User: The target is an HPt domain-containing protein from Oxalobacteraceae, possibly just one domain of it: MATVQPADQQFFARLAELNEKFAARLPSTMERLAALSQQLERAGEPGFDVAPAAGEVQAMLHTLAGSAATFGFRGLGHHARLLEQRLRVLRAFDVVAATEWQAWRAELDEYVRVAHRDPKSLG
My starting binder is an antibody Fv: VH: EVQLVESGGGLVQPGRSLRLSCAASGFTSSRPYMHWARQVPGKGLEWVSGIRRIGGITEYADSVKGRFAMSRDNAKNSLYLEMNSLRTEDTALYYCAKSADDPGSFSSEVMDVWGQGTTVTVSS VL: DIQMTQSPSSLSASVGDRVTITCRASQSVKKYLSWYQQKPGKAPKLLINSASTRQSGVPPWFSGSGSGTDFTLTISSLQPEDFATYYCQQDLSTRWTFGQGTKVEIK

Structure prediction before any mutation:
């Protein structure tokens, strides 16, 4: 007859605590992403510097992509990775049309809206 | 100005299939979150399905899940509802609707534009 | 699914009356509740966004309030054009649901 060892019980309690902390921070994370997306409204216009806001968005999407599946938010992480990959492409070119930036922003904005309401709905 | 026009309704026998279309024009942004809703004459509204711009994610009401399939053709600005294994309780006026385009907002994803509807009658 | 229950199912009122319609969710929908008006033979028309925000062009005698599970649509002074059926709808979950509707009839 197998029983759960004390070290295993402590491990699962710690993991549950980390999952709760991750989930509790998601609303504020999505609010920050929404604010950064607004700062990119003029992306693609001559003279507009995307680097500060785009850099922070990329870092936040990277963190979501690397951690969300571990905490039971597989779709949240999957779509964060796709958005990050597309952002890296946009940032790799010297000149990107405003329409390309706004198409990516529209998808980011929907990701943020959905994840803020129900992060499990992304899959 | 956004306009939505449904078509493809008609009279069908139970167990058969029907495809509804929604032609959209006047979008200010591409690929808004789009919906089908329905209403039995003299009765209330029921949300049927939605299709998001991100990942083509679709969601369905329990009453139609597994029988209906929603899709869109972004090149034609058209929305489709494939209705299979139709039942008499699927008889309704079917509306196409669009969520508001309010990026960065955490307001409700309200249906701010509706079509006039197309009637589906499922009867022996 | 989140069930939305409206009260009353119907009511009779006179022009000038204050009309109150309630909507109760089976679990919290936070502020993600909207109100629609539908007149016979017409598509629904959005009135209230996010529990309390009136849409552009909606008369000031419409107001919405509430959060969580209990919501209210108030028509402070009913006008002849306001005789219609009213629906609440939640969009917190991935599967949206409407209330069953409240028909406001002329007395």
């Amino acid at each position: 007859m197998a029983t759960v060892q004390p070290a295993d019980q402590q491990f699962f309690a710690r993991l549950a605590e980390l999952n709760e902390k991750f989930a509790a921070r998601l609303p504020s994370t999505m609010e920050r992403l929404a604010a950064l997306s607004q700062q990119l409204e003029r992306a693609g216009e001559p003279g507009f510097d995307v680097a500060p806001a785009a850099g922070e968005v990329q870092a936040m999407l990277h963190t979501l992509a690397g951690s969300a599946a571990t905490f039971g938010f597989r779709g949240l992480g999957h779509h964060a990775r796709l958005l990050e990959q597309r952002l890296r492409v946009l940032r790799a070119f010297d000149v990107v049309a405003a329409t390309e930036w706004q198409a990516w922003r529209a998808e980011l904005d929907e990701y943020v809206r959905v994840a803020h309401r129900d992060p499990k709905s992304l899959g | 100005e956004v306009q939505l026009v449904e078509s493809g309704g008609g009279l069908v026998q139970p167990g058969r299939s029907l495809r509804l279309s929604c032609a959209a024009s006047g979008f200010t942004s591409s690929r808004p979150y789009m919906h089908w809703a329905r209403q039995v004459p003299g009765k209330g509204l029921e949300w049927v399905s939605g299709i998001r711009r991100i990942g083509g994610i679709t969601e369905y009401a329990d009453s139609v899940k597994g029988r209906f399939a929603m899709s869109r053709d972004n090149a034609k600005n058209s929305l489709y509802l494939e209705m299979n294994s139709l039942r008499t309780e699927d008889t309704a006026l079917y509306y196409c609707a669009k969520s508001a385009d309010d990026p960065g907002s955490f307001s409700s994803e309200v249906m701010d534009v509706w079509g006039q509807g197309t009637t589906v009658t499922v009867s022996s | 699914d989140i069930q939305m229950t409206q009260s009353p199912s119907s009511l009779s009122a006179s022009v000038g009356d204050r009309v109150t319609i309630t909507c109760r969710a089976s679990q919290s929908v936070k502020k993600y509740l909207s109100w629609y008006q539908q007149k016979p033979g017409k598509a629904p028309k959005l009135l209230i966004n996010s529990a309390s925000t009136r849409q552009s062009g909606v008369p000031p005698w419409f107001s919405g309030s509430g959060s969580g599970t209990d919501f209210t649509l108030t028509i402070s002074s009913l006008q002849p054009e306001d005789f219609a059926t009213y629906y609440c709808q939640q969009d917190l979950s991935t599967r949206w649901t409407f209330g069953q509707g409240t028909k406001v009839e002329i007395k």
Where is the site?

Reply: It lies on helices, around E31, A34, Q38 and the stretch from R105 to L122. Target residues carry no prefix, while H: and L: mark the binder's heavy and light chains, each numbered sequentially. All structures and binding outcomes here are computed, not measured.

User: With the starting design as parent, is my colleague right that L:D91E is predicted to bind more poorly?

Reply: Yes, weaker binding is predicted. In CDR-L3, L:D91 makes a salt bridge and a backbone hydrogen bond with R117. Glutamate keeps the charge, yet this candidate has no reliable pose, so the extra length may fit badly.

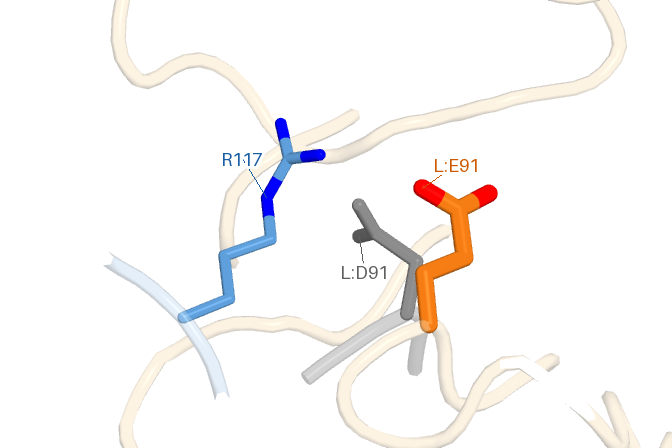
L:D91E beside R117, with the old side chain gray, the new one orange and the target blue. Here and below, any dashes link polar atoms that lie close in one sampled model; only those that persist from model to model count as bonds in the text.

User: Is H:F106P expected to bind less well than the parent?

Reply: Yes, weaker binding is expected. H:F106, in CDR-H3, rests against E31, A34, V112 and H116. Proline offers less surface and constrains the backbone, and either could explain why the candidate cannot be placed confidently.

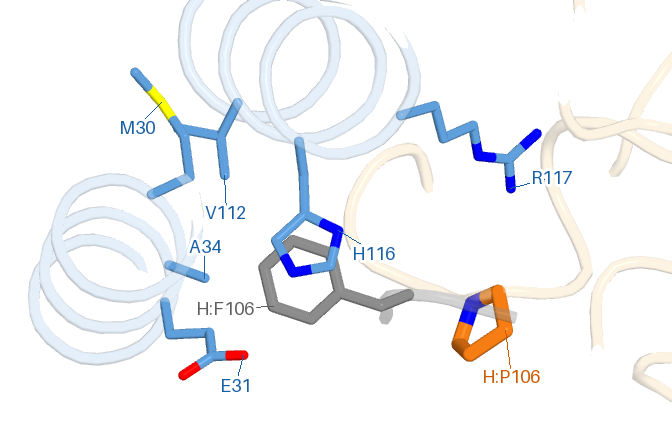
H:F106P laid onto the parent's pose, near E31, A34, V112 and H116.

User: Are H:G55S, H:G104Y and L:D91F together likely to be harmful?

Reply: Yes, likely harmful. The glycines only graze the target, H:G55 at H79 and H:G104 at A34, Q38 and R113, while phenylalanine cannot keep the salt bridge to R117. The pose is uncertain, and no single edit can be blamed.

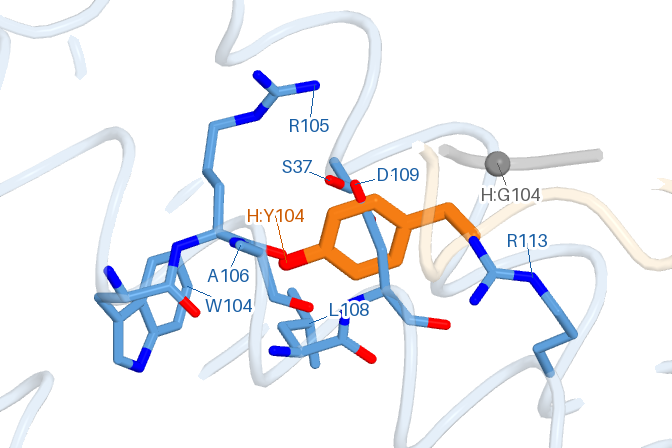
H:G104Y laid onto the parent's pose, near S37, D109 and R113.

User: My colleague expects poorer binding from H:R52E with H:F106S and H:E109S. Is that so?

Reply: Yes, the prediction is worse. H:R52 pairs with E110, H:E109 pairs with R113 and R117, and H:F106 supplies aromatic packing. The edits remove those side chains and may set acid against acid at E110. No dependable pose emerges, and their effects cannot be separated.

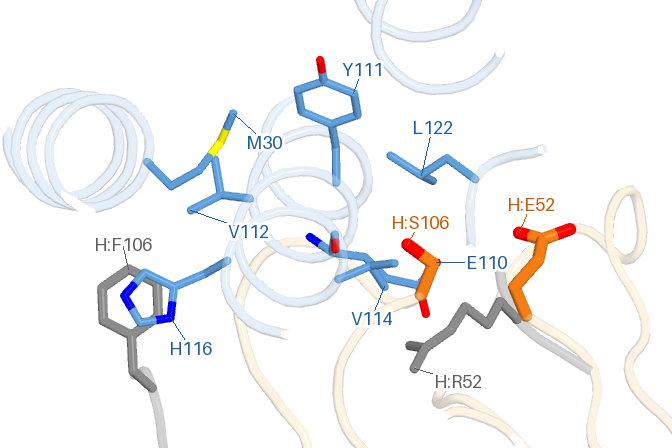
H:F106S and H:R52E laid onto the parent's pose, near E110, V112, V114 and H116.

User: Is weaker binding expected from L:Y32D?

Reply: Yes, it is predicted to bind less well. The ring of L:Y32, in CDR-L1, lies against R117. Aspartate might attract arginine, but the model settles on no convincing pose, suggesting that the ring's broad surface matters more than another charge.

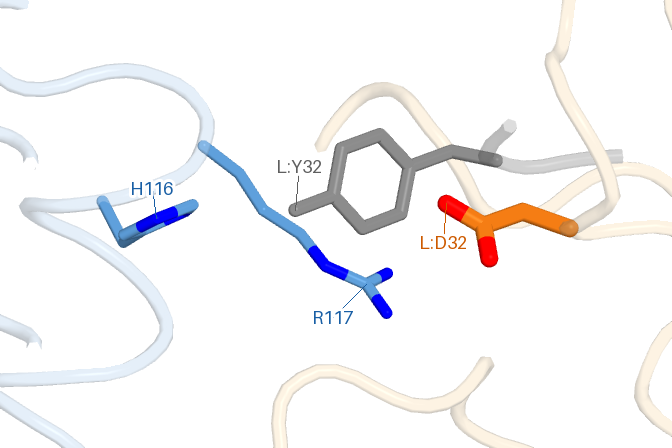
L:Y32D beside H116 and R117.

User: Is combining H:S29F, H:R53V and H:I54L likely to hurt?

Reply: No, predicted binding improves greatly, and this candidate becomes the parent. In CDR-H2, H:V53 packs against E107, whereas the arginine lay against A106 and E110. H:L54 adds E107 to isoleucine's contacts with E110 and Y111, and both positions keep their backbone hydrogen bonds to E110. Neither residue at H:29 makes steady contact.

H:R31 also gains packing against A106 and a salt bridge to D109, though it nears the like-charged R105. The loops may sit better on this helix, but the credit belongs to the three edits together.

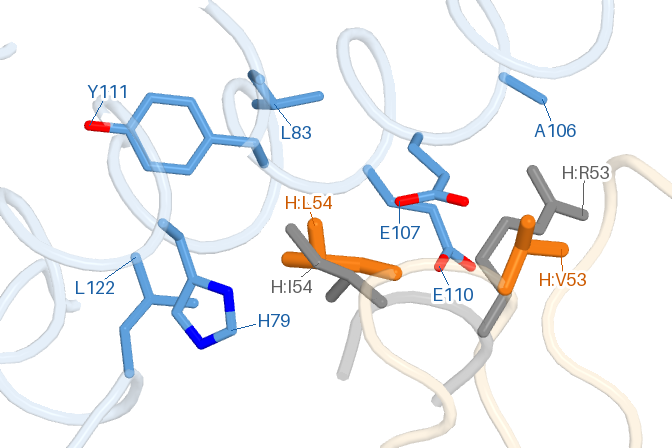
H:I54L and H:R53V near A106, E107, E110 and Y111.

User: Is my colleague right that L:D91S should weaken this new parent?

Reply: Yes, predicted binding falls sharply. Serine is small and polar but cannot form the salt bridge to R117, and the pose becomes unreliable. Together with the glutamate result, this suggests that the position needs both aspartate's charge and its short reach.

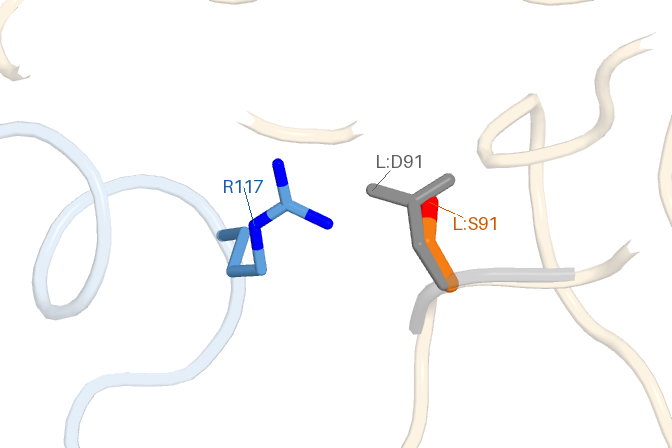
L:D91S laid onto the parent's pose, beside R117.

User: Would L:L92Y be expected to bind less well?

Reply: No, better binding is expected, and the edit is carried forward. Leucine only brushes R117 in the parent, and so does tyrosine. Meanwhile H:F106 loses its packing with A34, and H:E109 its packing with R117. These contacts do not explain the gain.

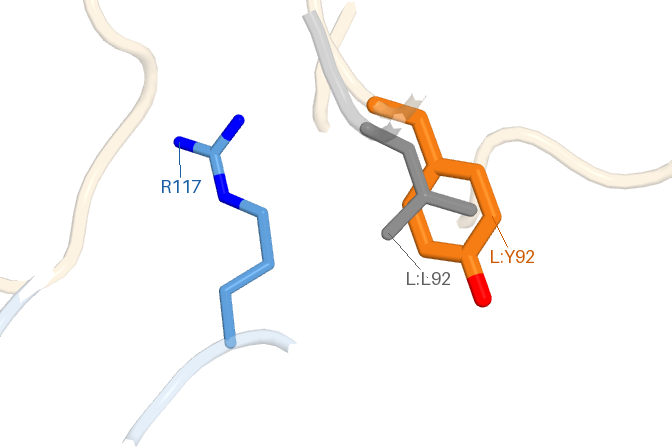
L:L92Y beside R117.

User: Are H:D101Y, H:S107G and L:D91S together likely to be harmful?

Reply: Yes, likely very harmful. H:D101 has no steady contact, H:S107 makes backbone hydrogen bonds with R113 and R117, and L:D91 pairs with R117. The candidate has no trustworthy pose. L:D91S is damaging by itself in the previous parent, so it may suffice here.

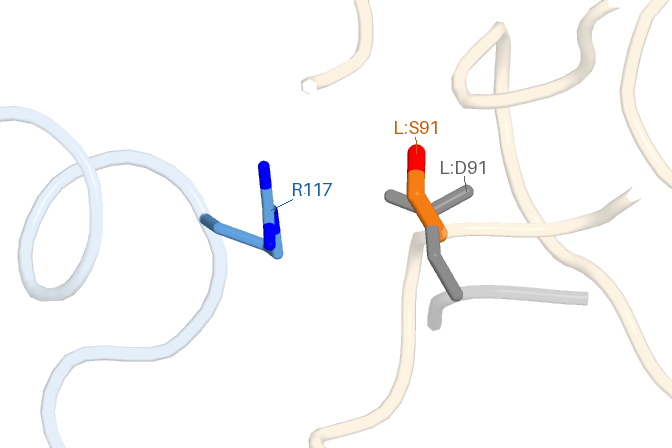
L:D91S beside R117.

User: My colleague thinks H:G104K with H:S107G and L:D91S is predicted to bind more poorly. Is that true?

Reply: Yes, far more poorly in the prediction. Lysine adds bulk and charge where glycine skims A34 and Q38, and H:S107G could loosen the loop. However, the pose is unresolved and the L:D91 salt bridge is again removed, so neither heavy-chain edit can be judged alone.

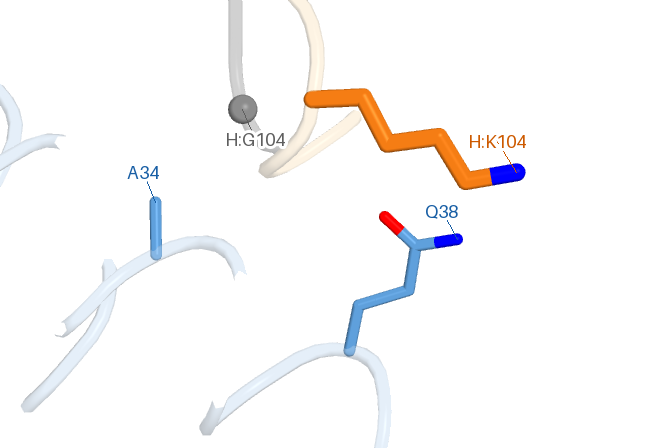
H:G104K near A34 and Q38.

User: Is weaker binding predicted for H:I57W?

Reply: Yes, much weaker binding is predicted. H:I57, in CDR-H2, lightly touches H79 and L122, whereas tryptophan makes no lasting contact. H:R52 loses its packing with V114, although H:Y33 gains E110 and H:F106 regains A34. The large ring may shift the loop's fit.

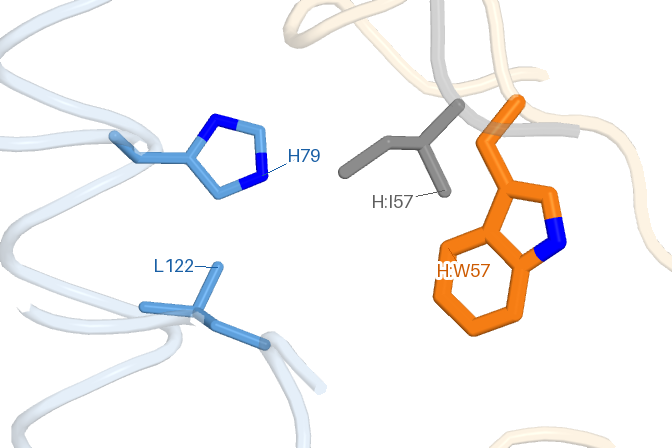
H:I57W near H79 and L122.

User: Is H:D101Y alone likely to be harmful?

Reply: Yes, likely very harmful. The aspartate has no steady target contact, while tyrosine just reaches D109 and H:F106 regains A34. That does not account for the drop; perhaps aspartate helps shape CDR-H3.

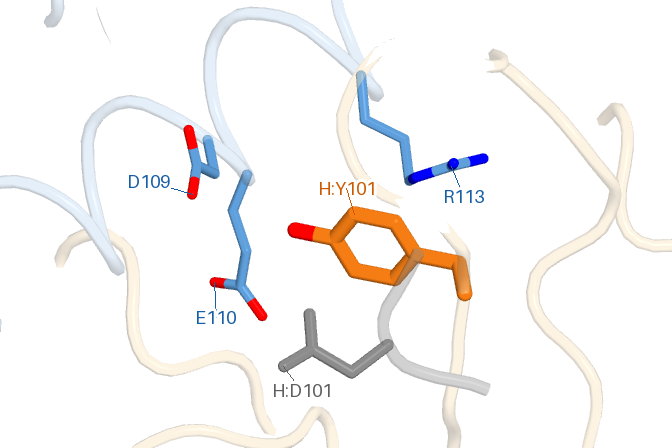
H:D101Y near D109, E110 and R113.

User: Is my colleague right to expect poorer binding from H:V110L?

Reply: Yes, the prediction is poorer. Neither side chain at this CDR-H3 position steadily touches the target, and H:E109 even recovers its packing with R117. The contacts leave this loss unexplained.

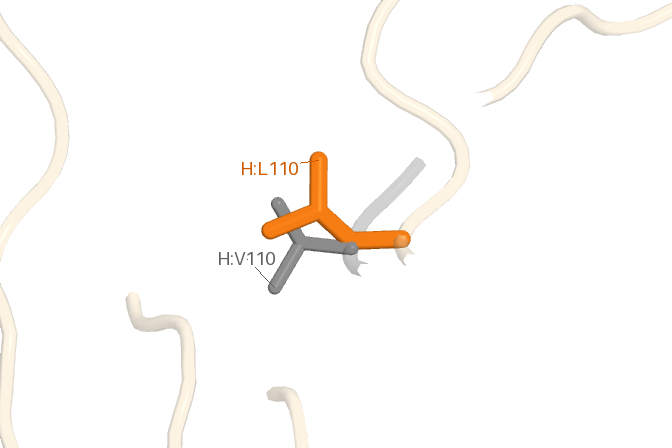
H:V110L, with no target residue close enough to be drawn.

User: Would H:S105N be expected to bind less well?

Reply: Yes, much weaker binding is expected. H:S105 makes a backbone hydrogen bond with R113, and asparagine holds no steady contact. H:R52 loses packing with E110 and V114, and H:L54 with Y111. New contacts from H:Y33 to E110 and H:F106 to A34 apparently do not compensate. The larger side chain may unsettle the fit beyond its own loop.

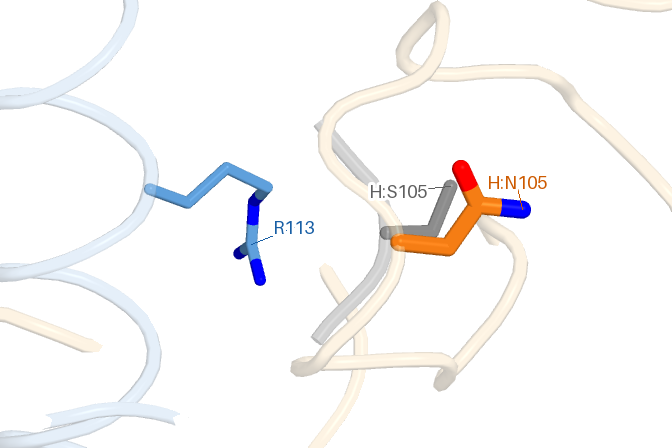
H:S105N beside R113.

User: Are H:I57W, H:S107G and L:D91S together likely to hurt?

Reply: Yes, a large loss is predicted. The edits alter the light contact with H79 and L122 and two residues that hold R117, leaving no credible pose. H:I57W and L:D91S each fare badly alone, so the role of H:S107G stays unknown.

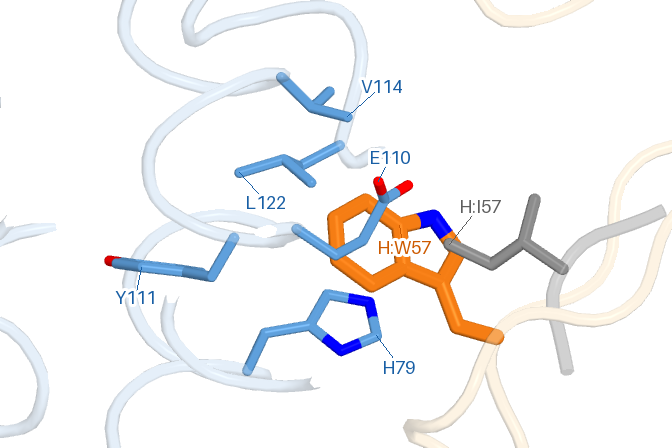
H:I57W near H79, E110, Y111, V114 and L122.

User: Which design comes out best?

Reply: The one carrying H:S29F, H:R53V, H:I54L and L:L92Y: VH: EVQLVESGGGLVQPGRSLRLSCAASGFTFSRPYMHWARQVPGKGLEWVSGIRVLGGITEYADSVKGRFAMSRDNAKNSLYLEMNSLRTEDTALYYCAKSADDPGSFSSEVMDVWGQGTTVTVSS VL: DIQMTQSPSSLSASVGDRVTITCRASQSVKKYLSWYQQKPGKAPKLLINSASTRQSGVPPWFSGSGSGTDFTLTISSLQPEDFATYYCQQDYSTRWTFGQGTKVEIK
It is predicted to bind far better than the start, with moderate confidence in its interface.

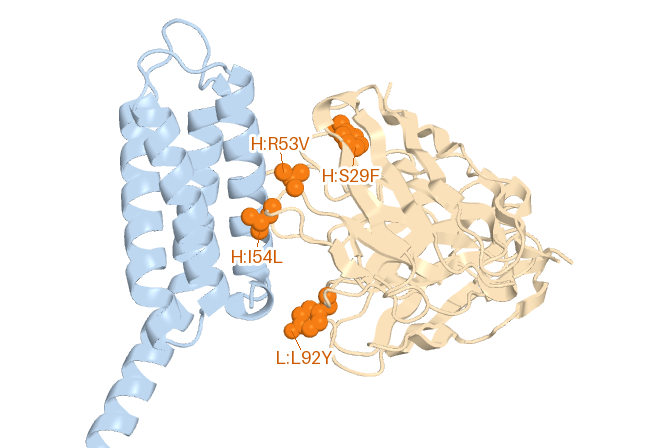
The whole final complex, with the target pale blue, the binder pale orange and side chains that differ from the start as orange spheres.

User: What does this target want from a binder?

Reply: The predictions favor surrounding R117 with a short acid at L:91, an aromatic ring at L:32 and a salt bridge from H:E109. They favor phenylalanine at H:106, against E31, R113 and H116, and a small serine at H:105, hydrogen-bonded to R113 alongside H:S107. Tyrosine is preferred to leucine at L:92, for unclear reasons.

On the acidic stretch, the best model pairs H:R31 with D109 and H:R52 with E110, while aliphatic H:V53 and H:L54 cover E107, and H:L54 also E110 and Y111. Those two edits are supported only jointly with H:S29F.

The predictions argue against lengthening or neutralizing L:D91, removing the rings at L:32 and H:106, and adding bulk at H:57, H:101, H:105 or H:110, even where the existing residue makes little or no contact.